Nanobody substitutions against a Sel1 repeat family protein from Vibrio astriarenae

The site on this Sel1 repeat family protein from Vibrio astriarenae posed a mixed chemical problem. Its helices presented aromatic and aliphatic side chains among polar ones, and the adjoining loops carried acidic groups. A binder had to cover the nonpolar surface while leaving hydrogen-bonding and charged groups suitably paired.

Target sequence: MMKLRLLSLFVIAVLCRDVQAESIEATDWFEKGMEARYYLRDEQALENFEKAAKLGHVQAQFEVAKLLLYRELNQGEPHTQSLYWFTAAAEAQHAEAQYELALFYMDEYDNPDAPMLVRKWMAAAASNQHERAQIWIDNNSQIE

Starting nanobody sequence: EVQLVESGGGLVQAGGSLRLSCVASGIDISKNAMAWYRQPPGNERDWVATIIFELISYADSVKGRFTVSRDNAKNTLYLQMNSLEPEDTATYYCWDALNDIWGQGTLVTVSS

All structures were models, and computation, not experiment, decided whether a change strengthened, weakened or maintained binding. Numbering runs sequentially along each chain and follows no antibody scheme.

In the starting model, the nanobody's three binding loops (CDRs) gathered around the target helix bearing Thr80 and Tyr84. From the binder's framework, Tyr37 hydrogen-bonded to target Glu77, Trp47 lay against target Pro78, and Lys63 formed a salt bridge with target Asp110. Each design was built on and compared with the reference, meaning the best design up to that point, initially the starting nanobody.

The first design, F53D, replaced a CDR2 phenylalanine that rested against target Tyr84 and Thr87. The predicted effect was negative. The aspartate lay close to target Glu91, so the substitution probably traded useful aromatic contact for repulsion between like charges.

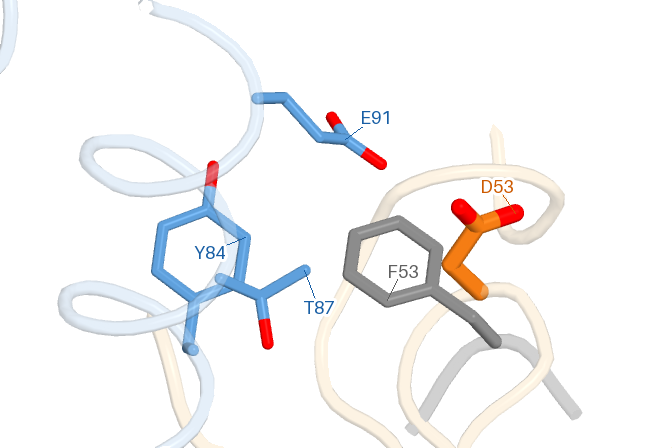
F53D near target Tyr84, Thr87 and Glu91, with the old side chain in gray, the new one in orange and target residues in blue. Each close-up shows one of several predicted models, with close polar atoms joined by dashes; the text goes by what most predictions agree on, which may be fewer bonds.

I52Q/W95S altered binder Ile52, which touched target Thr80, Leu83 and Tyr84, and binder Trp95 in CDR3, which covered target Thr80 and Gln81. The pair was expected to reduce affinity sharply, and no reliable complex emerged. Stripping nonpolar surface from around target Thr80 was a plausible cause, though the two substitutions could not be separated.

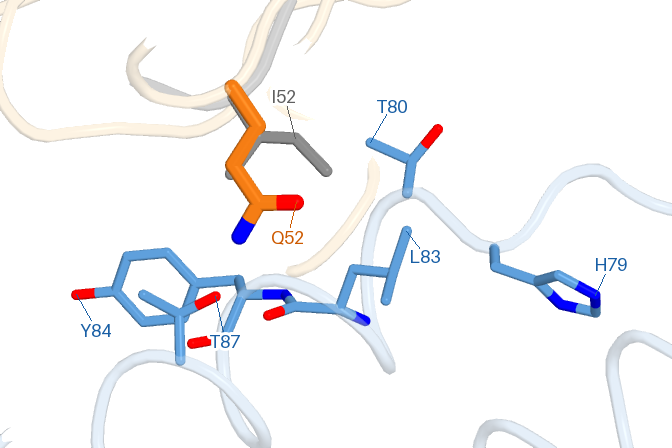
I52Q overlaid on the reference pose, with target His79, Thr80, Leu83, Tyr84 and Thr87.

In A33L/L55V, the residues replaced were a CDR1 alanine against target Tyr84 and a CDR2 leucine against target Tyr105. Predicted affinity fell steeply, and the nanobody could not be placed with confidence. Leucine may have crowded Tyr84, or the shorter valine may have fallen short of Tyr105.

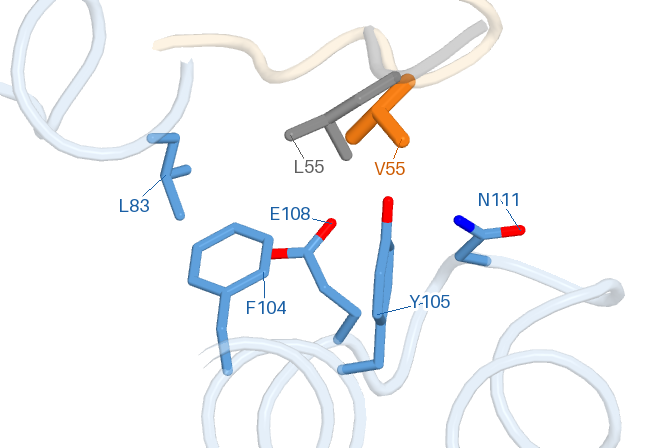
L55V overlaid on the reference pose, with target Leu83, Phe104, Tyr105, Glu108 and Asn111.

L55R changed only the binder leucine beside target Tyr105. This substitution was expected to enhance affinity, and the design became the reference. The arginine lay along target Leu83 and Phe104 and formed a salt bridge with target Glu108. It probably suited this boundary between helix and acidic loop because its hydrocarbon stem could cover nonpolar surface while its tip reached a carboxylate.

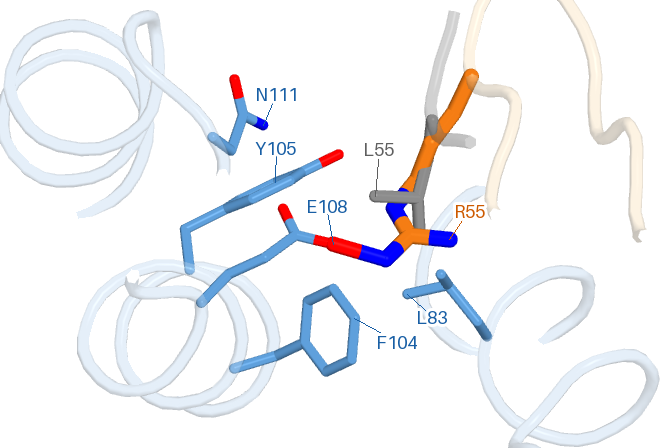
L55R among target Leu83, Phe104, Tyr105, Glu108 and Asn111.

F53A/A97S removed the binder ring against target Tyr84 and Thr87 and added a hydroxyl to CDR3 Ala97, whose backbone hydrogen-bonded to target Gln81. The predicted effect was strongly negative, with no dependable binding pose. Losing the ring could have contributed, as F53D suggested, but the serine's share was unknown.

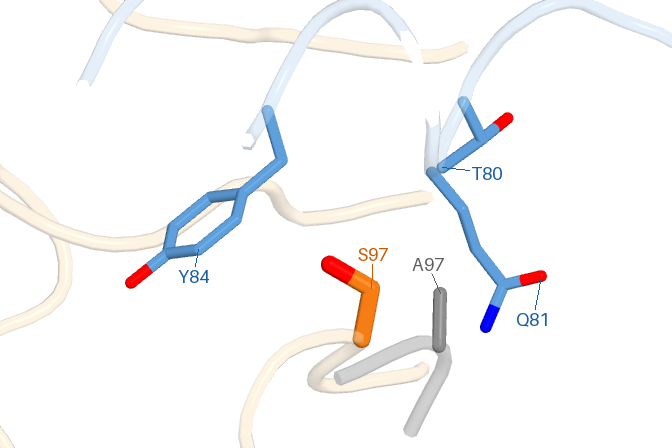
A97S beside target Thr80, Gln81 and Tyr84.

I52V trimmed one carbon from the binder isoleucine that met target Thr80, Leu83 and Tyr84. Affinity was predicted to stay about the same, and the reference was retained. Valine touched the same residues, suggesting that the extra carbon contributed little.

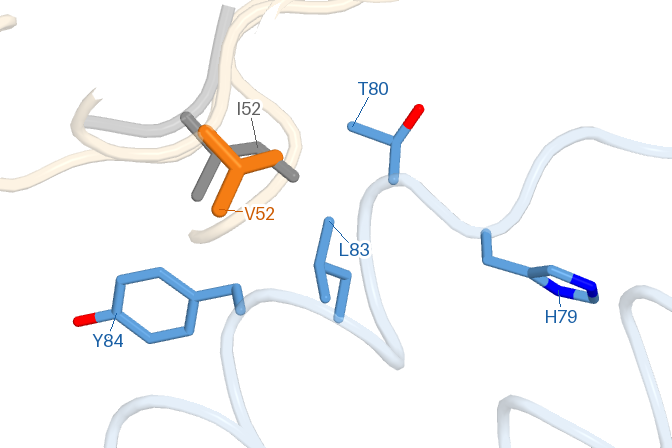
I52V with target His79, Thr80, Leu83 and Tyr84.

A33V/L98F enlarged two binder residues that touched target Tyr84. The second, Leu98 in CDR3, also contacted target Lys54 and Trp85 and made a backbone hydrogen bond to that lysine. A large loss of affinity was expected, and the complex was too uncertain to interpret. Added bulk at either position may have obstructed the fit around the tyrosine.

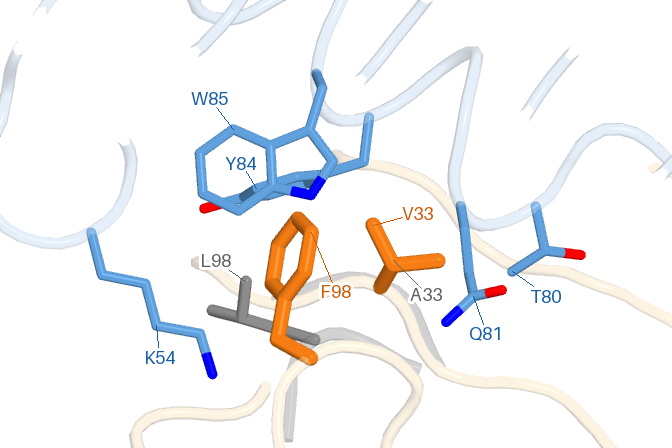
A33V/L98F overlaid on the reference pose, with target Lys54, Thr80, Gln81, Tyr84 and Trp85.

L98F/N99S paired the same substitution of binder Leu98 with a change to its neighbor Asn99, which only grazed target Lys54. The predicted effect was again strongly negative, without a trustworthy pose. Phenylalanine was common to both designs and may have fitted poorly among target Lys54, Tyr84 and Trp85, but it was never tested alone.

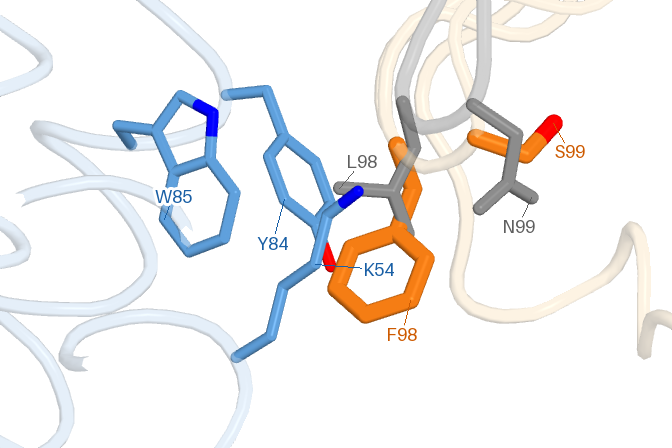
L98F/N99S near target Lys54, Tyr84 and Trp85.

T50S/I52V shortened two CDR2 residues: Thr50, which touched and hydrogen-bonded to target Thr80, and Ile52, against target Thr80, Leu83 and Tyr84. The predicted effect was positive, and both substitutions joined Arg55 in the reference. The contacts were unchanged and did not explain the gain. Because I52V alone had been neutral, the benefit probably came from the serine, by itself or together with the valine.

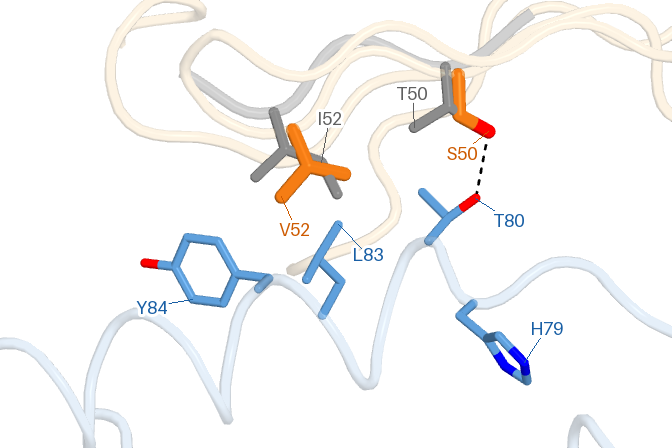
T50S/I52V with target His79, Thr80, Leu83 and Tyr84.

S50D/R55L replaced the binder serine hydrogen-bonded to target Thr80 and the arginine that touched target Leu83 and paired with Glu108. The design was expected to reduce affinity greatly. Aspartate kept the Thr80 interactions and leucine contacted target Leu83, Phe104 and Tyr105, but the salt bridge was gone. That loss and the cost of enclosing a carboxylate could both have mattered.

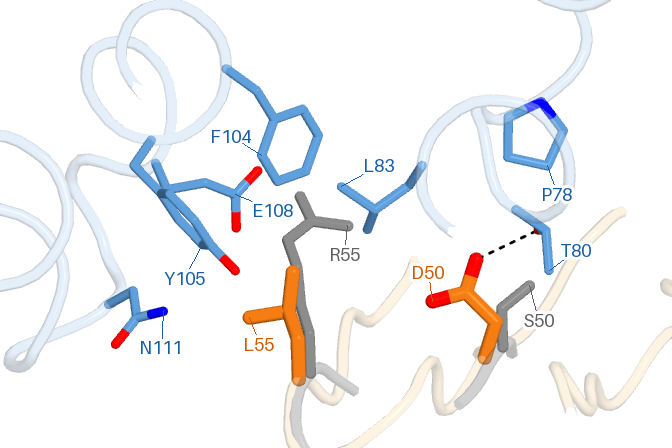
S50D/R55L with target Pro78, Thr80, Leu83, Phe104, Tyr105, Glu108 and Asn111.

F53L/L98P changed binder Phe53, against target Tyr84 and Thr87, and binder Leu98, against target Lys54, Tyr84 and Trp85. Modelled affinity dropped markedly. On the target, the new leucine reached only Thr87 and the proline only Tyr84, while the backbone hydrogen bond to Lys54 disappeared. Binder Val52 also lost touch with Tyr84, so the pair appeared to loosen the fit around that ring.

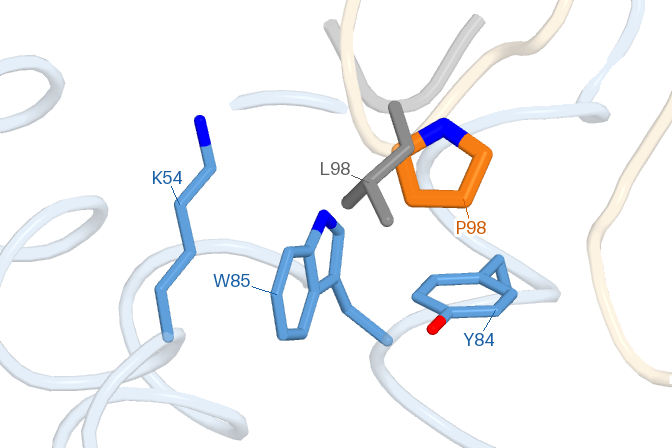
L98P beside target Lys54, Tyr84 and Trp85.

V52L lengthened the binder valine that sat against target Thr80, Leu83 and Tyr84. Its predicted effect was large and negative. Leucine kept Leu83 and Tyr84 but lost Thr80, and binder Arg55 no longer nestled against target Glu108. Since the equally large isoleucine had been tolerated, shape was the likely issue: valine and isoleucine branch at the beta carbon, leucine one carbon farther out.

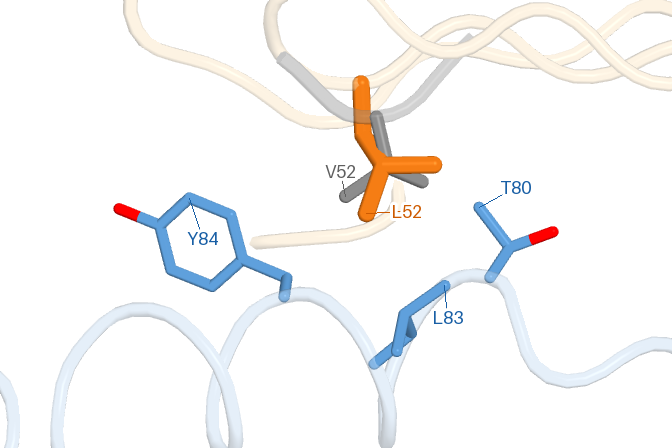
V52L with target Thr80, Leu83 and Tyr84.

A97Q placed a longer, polar side chain on the binder residue whose backbone hydrogen-bonded to target Gln81. This was expected to reduce affinity severely, and no credible bound arrangement was found. A backbone bond requires close approach, which probably left little room for glutamine.

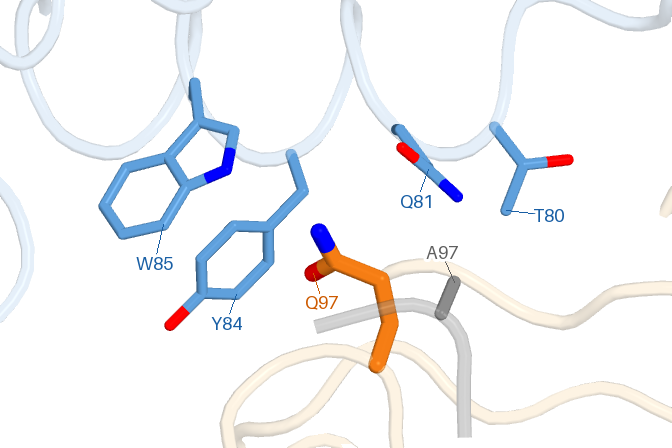
A97Q near target Thr80, Gln81, Tyr84 and Trp85.

With S50K, lysine took the place of the binder serine hydrogen-bonded to target Thr80. The predicted effect was heavily negative. Lysine still touched Thr80 but made no hydrogen bond to it. Together with the design carrying aspartate, this suggested that the position suited a short, neutral hydroxyl better than a charge.

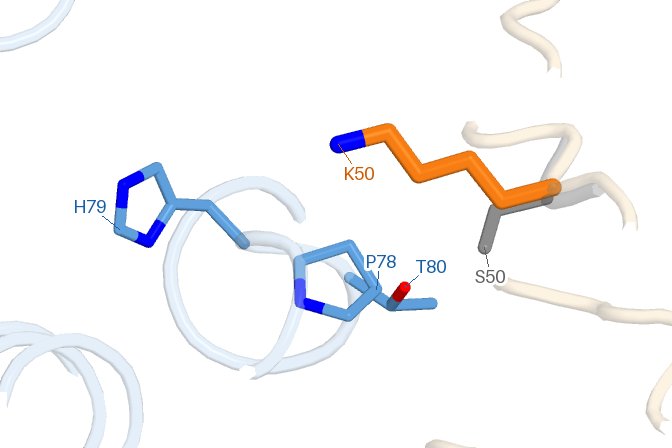
S50K with target Pro78, His79 and Thr80.

K31N exchanged a CDR1 lysine that had only marginal contact with target Tyr84. No real change in affinity was expected, and the reference stood. The asparagine was just as peripheral, so the positive charge apparently mattered little.

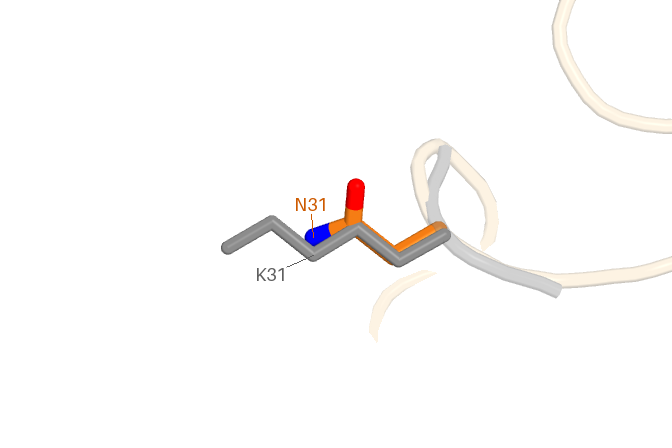
K31N, with no target residue near enough to be drawn.

A33Y put an aromatic ring in place of the binder methyl group against target Tyr84. Predicted affinity declined sharply, and the model gave no convincing complex. This single substitution supported the idea that space at binder position 33 was limited, as the paired designs with leucine and valine had only suggested.

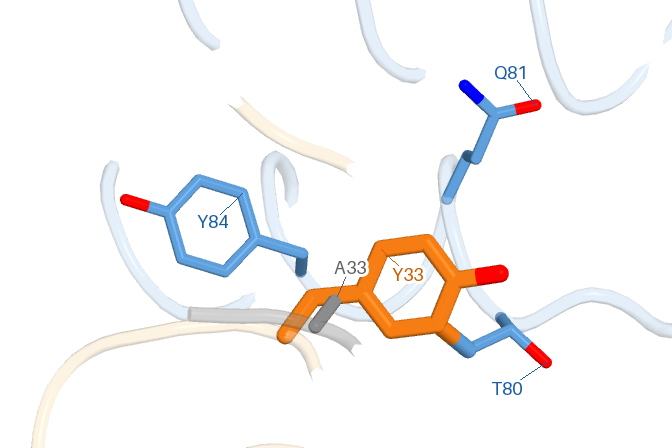
A33Y overlooking target Thr80, Gln81 and Tyr84.

K31F introduced a ring at the binder lysine that skimmed target Tyr84. The predicted effect was neutral, and the substitution was not kept. Phenylalanine also scarcely met the tyrosine, which was probably too distant for useful stacking.

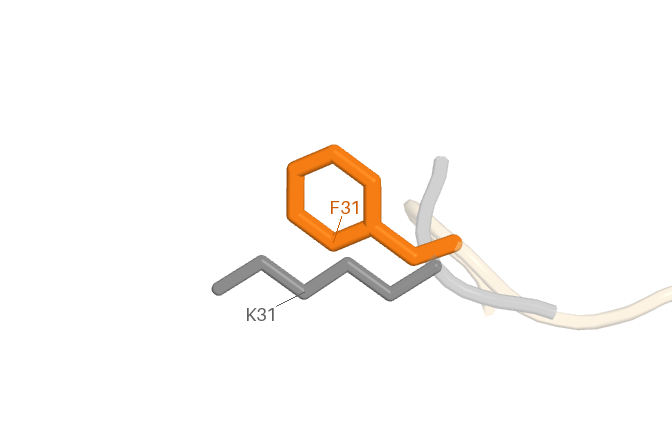
K31F, with no target residue within drawing range.

A33P replaced the binder alanine against target Tyr84 with proline. It was expected to enhance affinity and became the reference. Proline touched the same tyrosine, so the contacts offered no clear explanation. Its compact ring, tied back to the main chain, may have fitted where projecting side chains did not, or may have steadied CDR1.

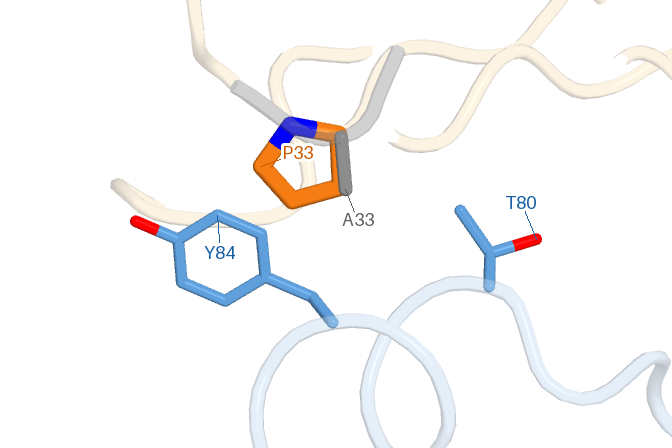
A33P with target Thr80 and Tyr84.

That design, carrying A33P/T50S/I52V/L55R, was the best overall. Its interface was modelled with confidence, and its predicted affinity was far better than that of the starting nanobody.

Final nanobody sequence: EVQLVESGGGLVQAGGSLRLSCVASGIDISKNPMAWYRQPPGNERDWVASIVFERISYADSVKGRFTVSRDNAKNTLYLQMNSLEPEDTATYYCWDALNDIWGQGTLVTVSS

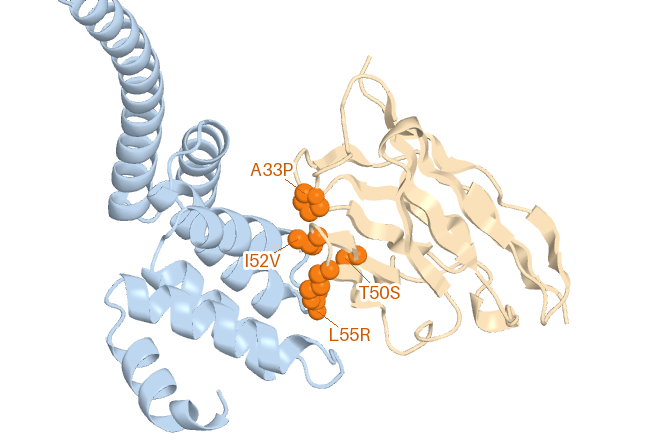
The whole final complex, with the target in pale blue, the binder in pale orange and side chains that differ from the start as orange spheres.

The predictions favored a close fit around target Thr80 and Tyr84. On the binder, that meant a small hydroxyl at position 50, preferably serine, a beta-branched valine or isoleucine at 52, and a compact residue at 33, preferably proline. They also favored phenylalanine at 53 against target Tyr84 and Thr87, and arginine at 55, which in the final model spanned target Leu83, Phe104 and Tyr105 and paired with Glu108.

In CDR3, the favored designs kept Trp95 over target Thr80 and Gln81, Ala97 with its backbone bond to Gln81, and Leu98 against target Lys54, Tyr84 and Trp85, although positions 95 and 98 were changed only in pairs. The framework contacts from binder Tyr37, Trp47 and Lys63 persisted but went untested, and binder position 31 tolerated very different side chains. The predictions argued against bulk at binder positions 33 and 97, charge at 50, leucine at 52, and an acidic residue at 53, next to target Glu91.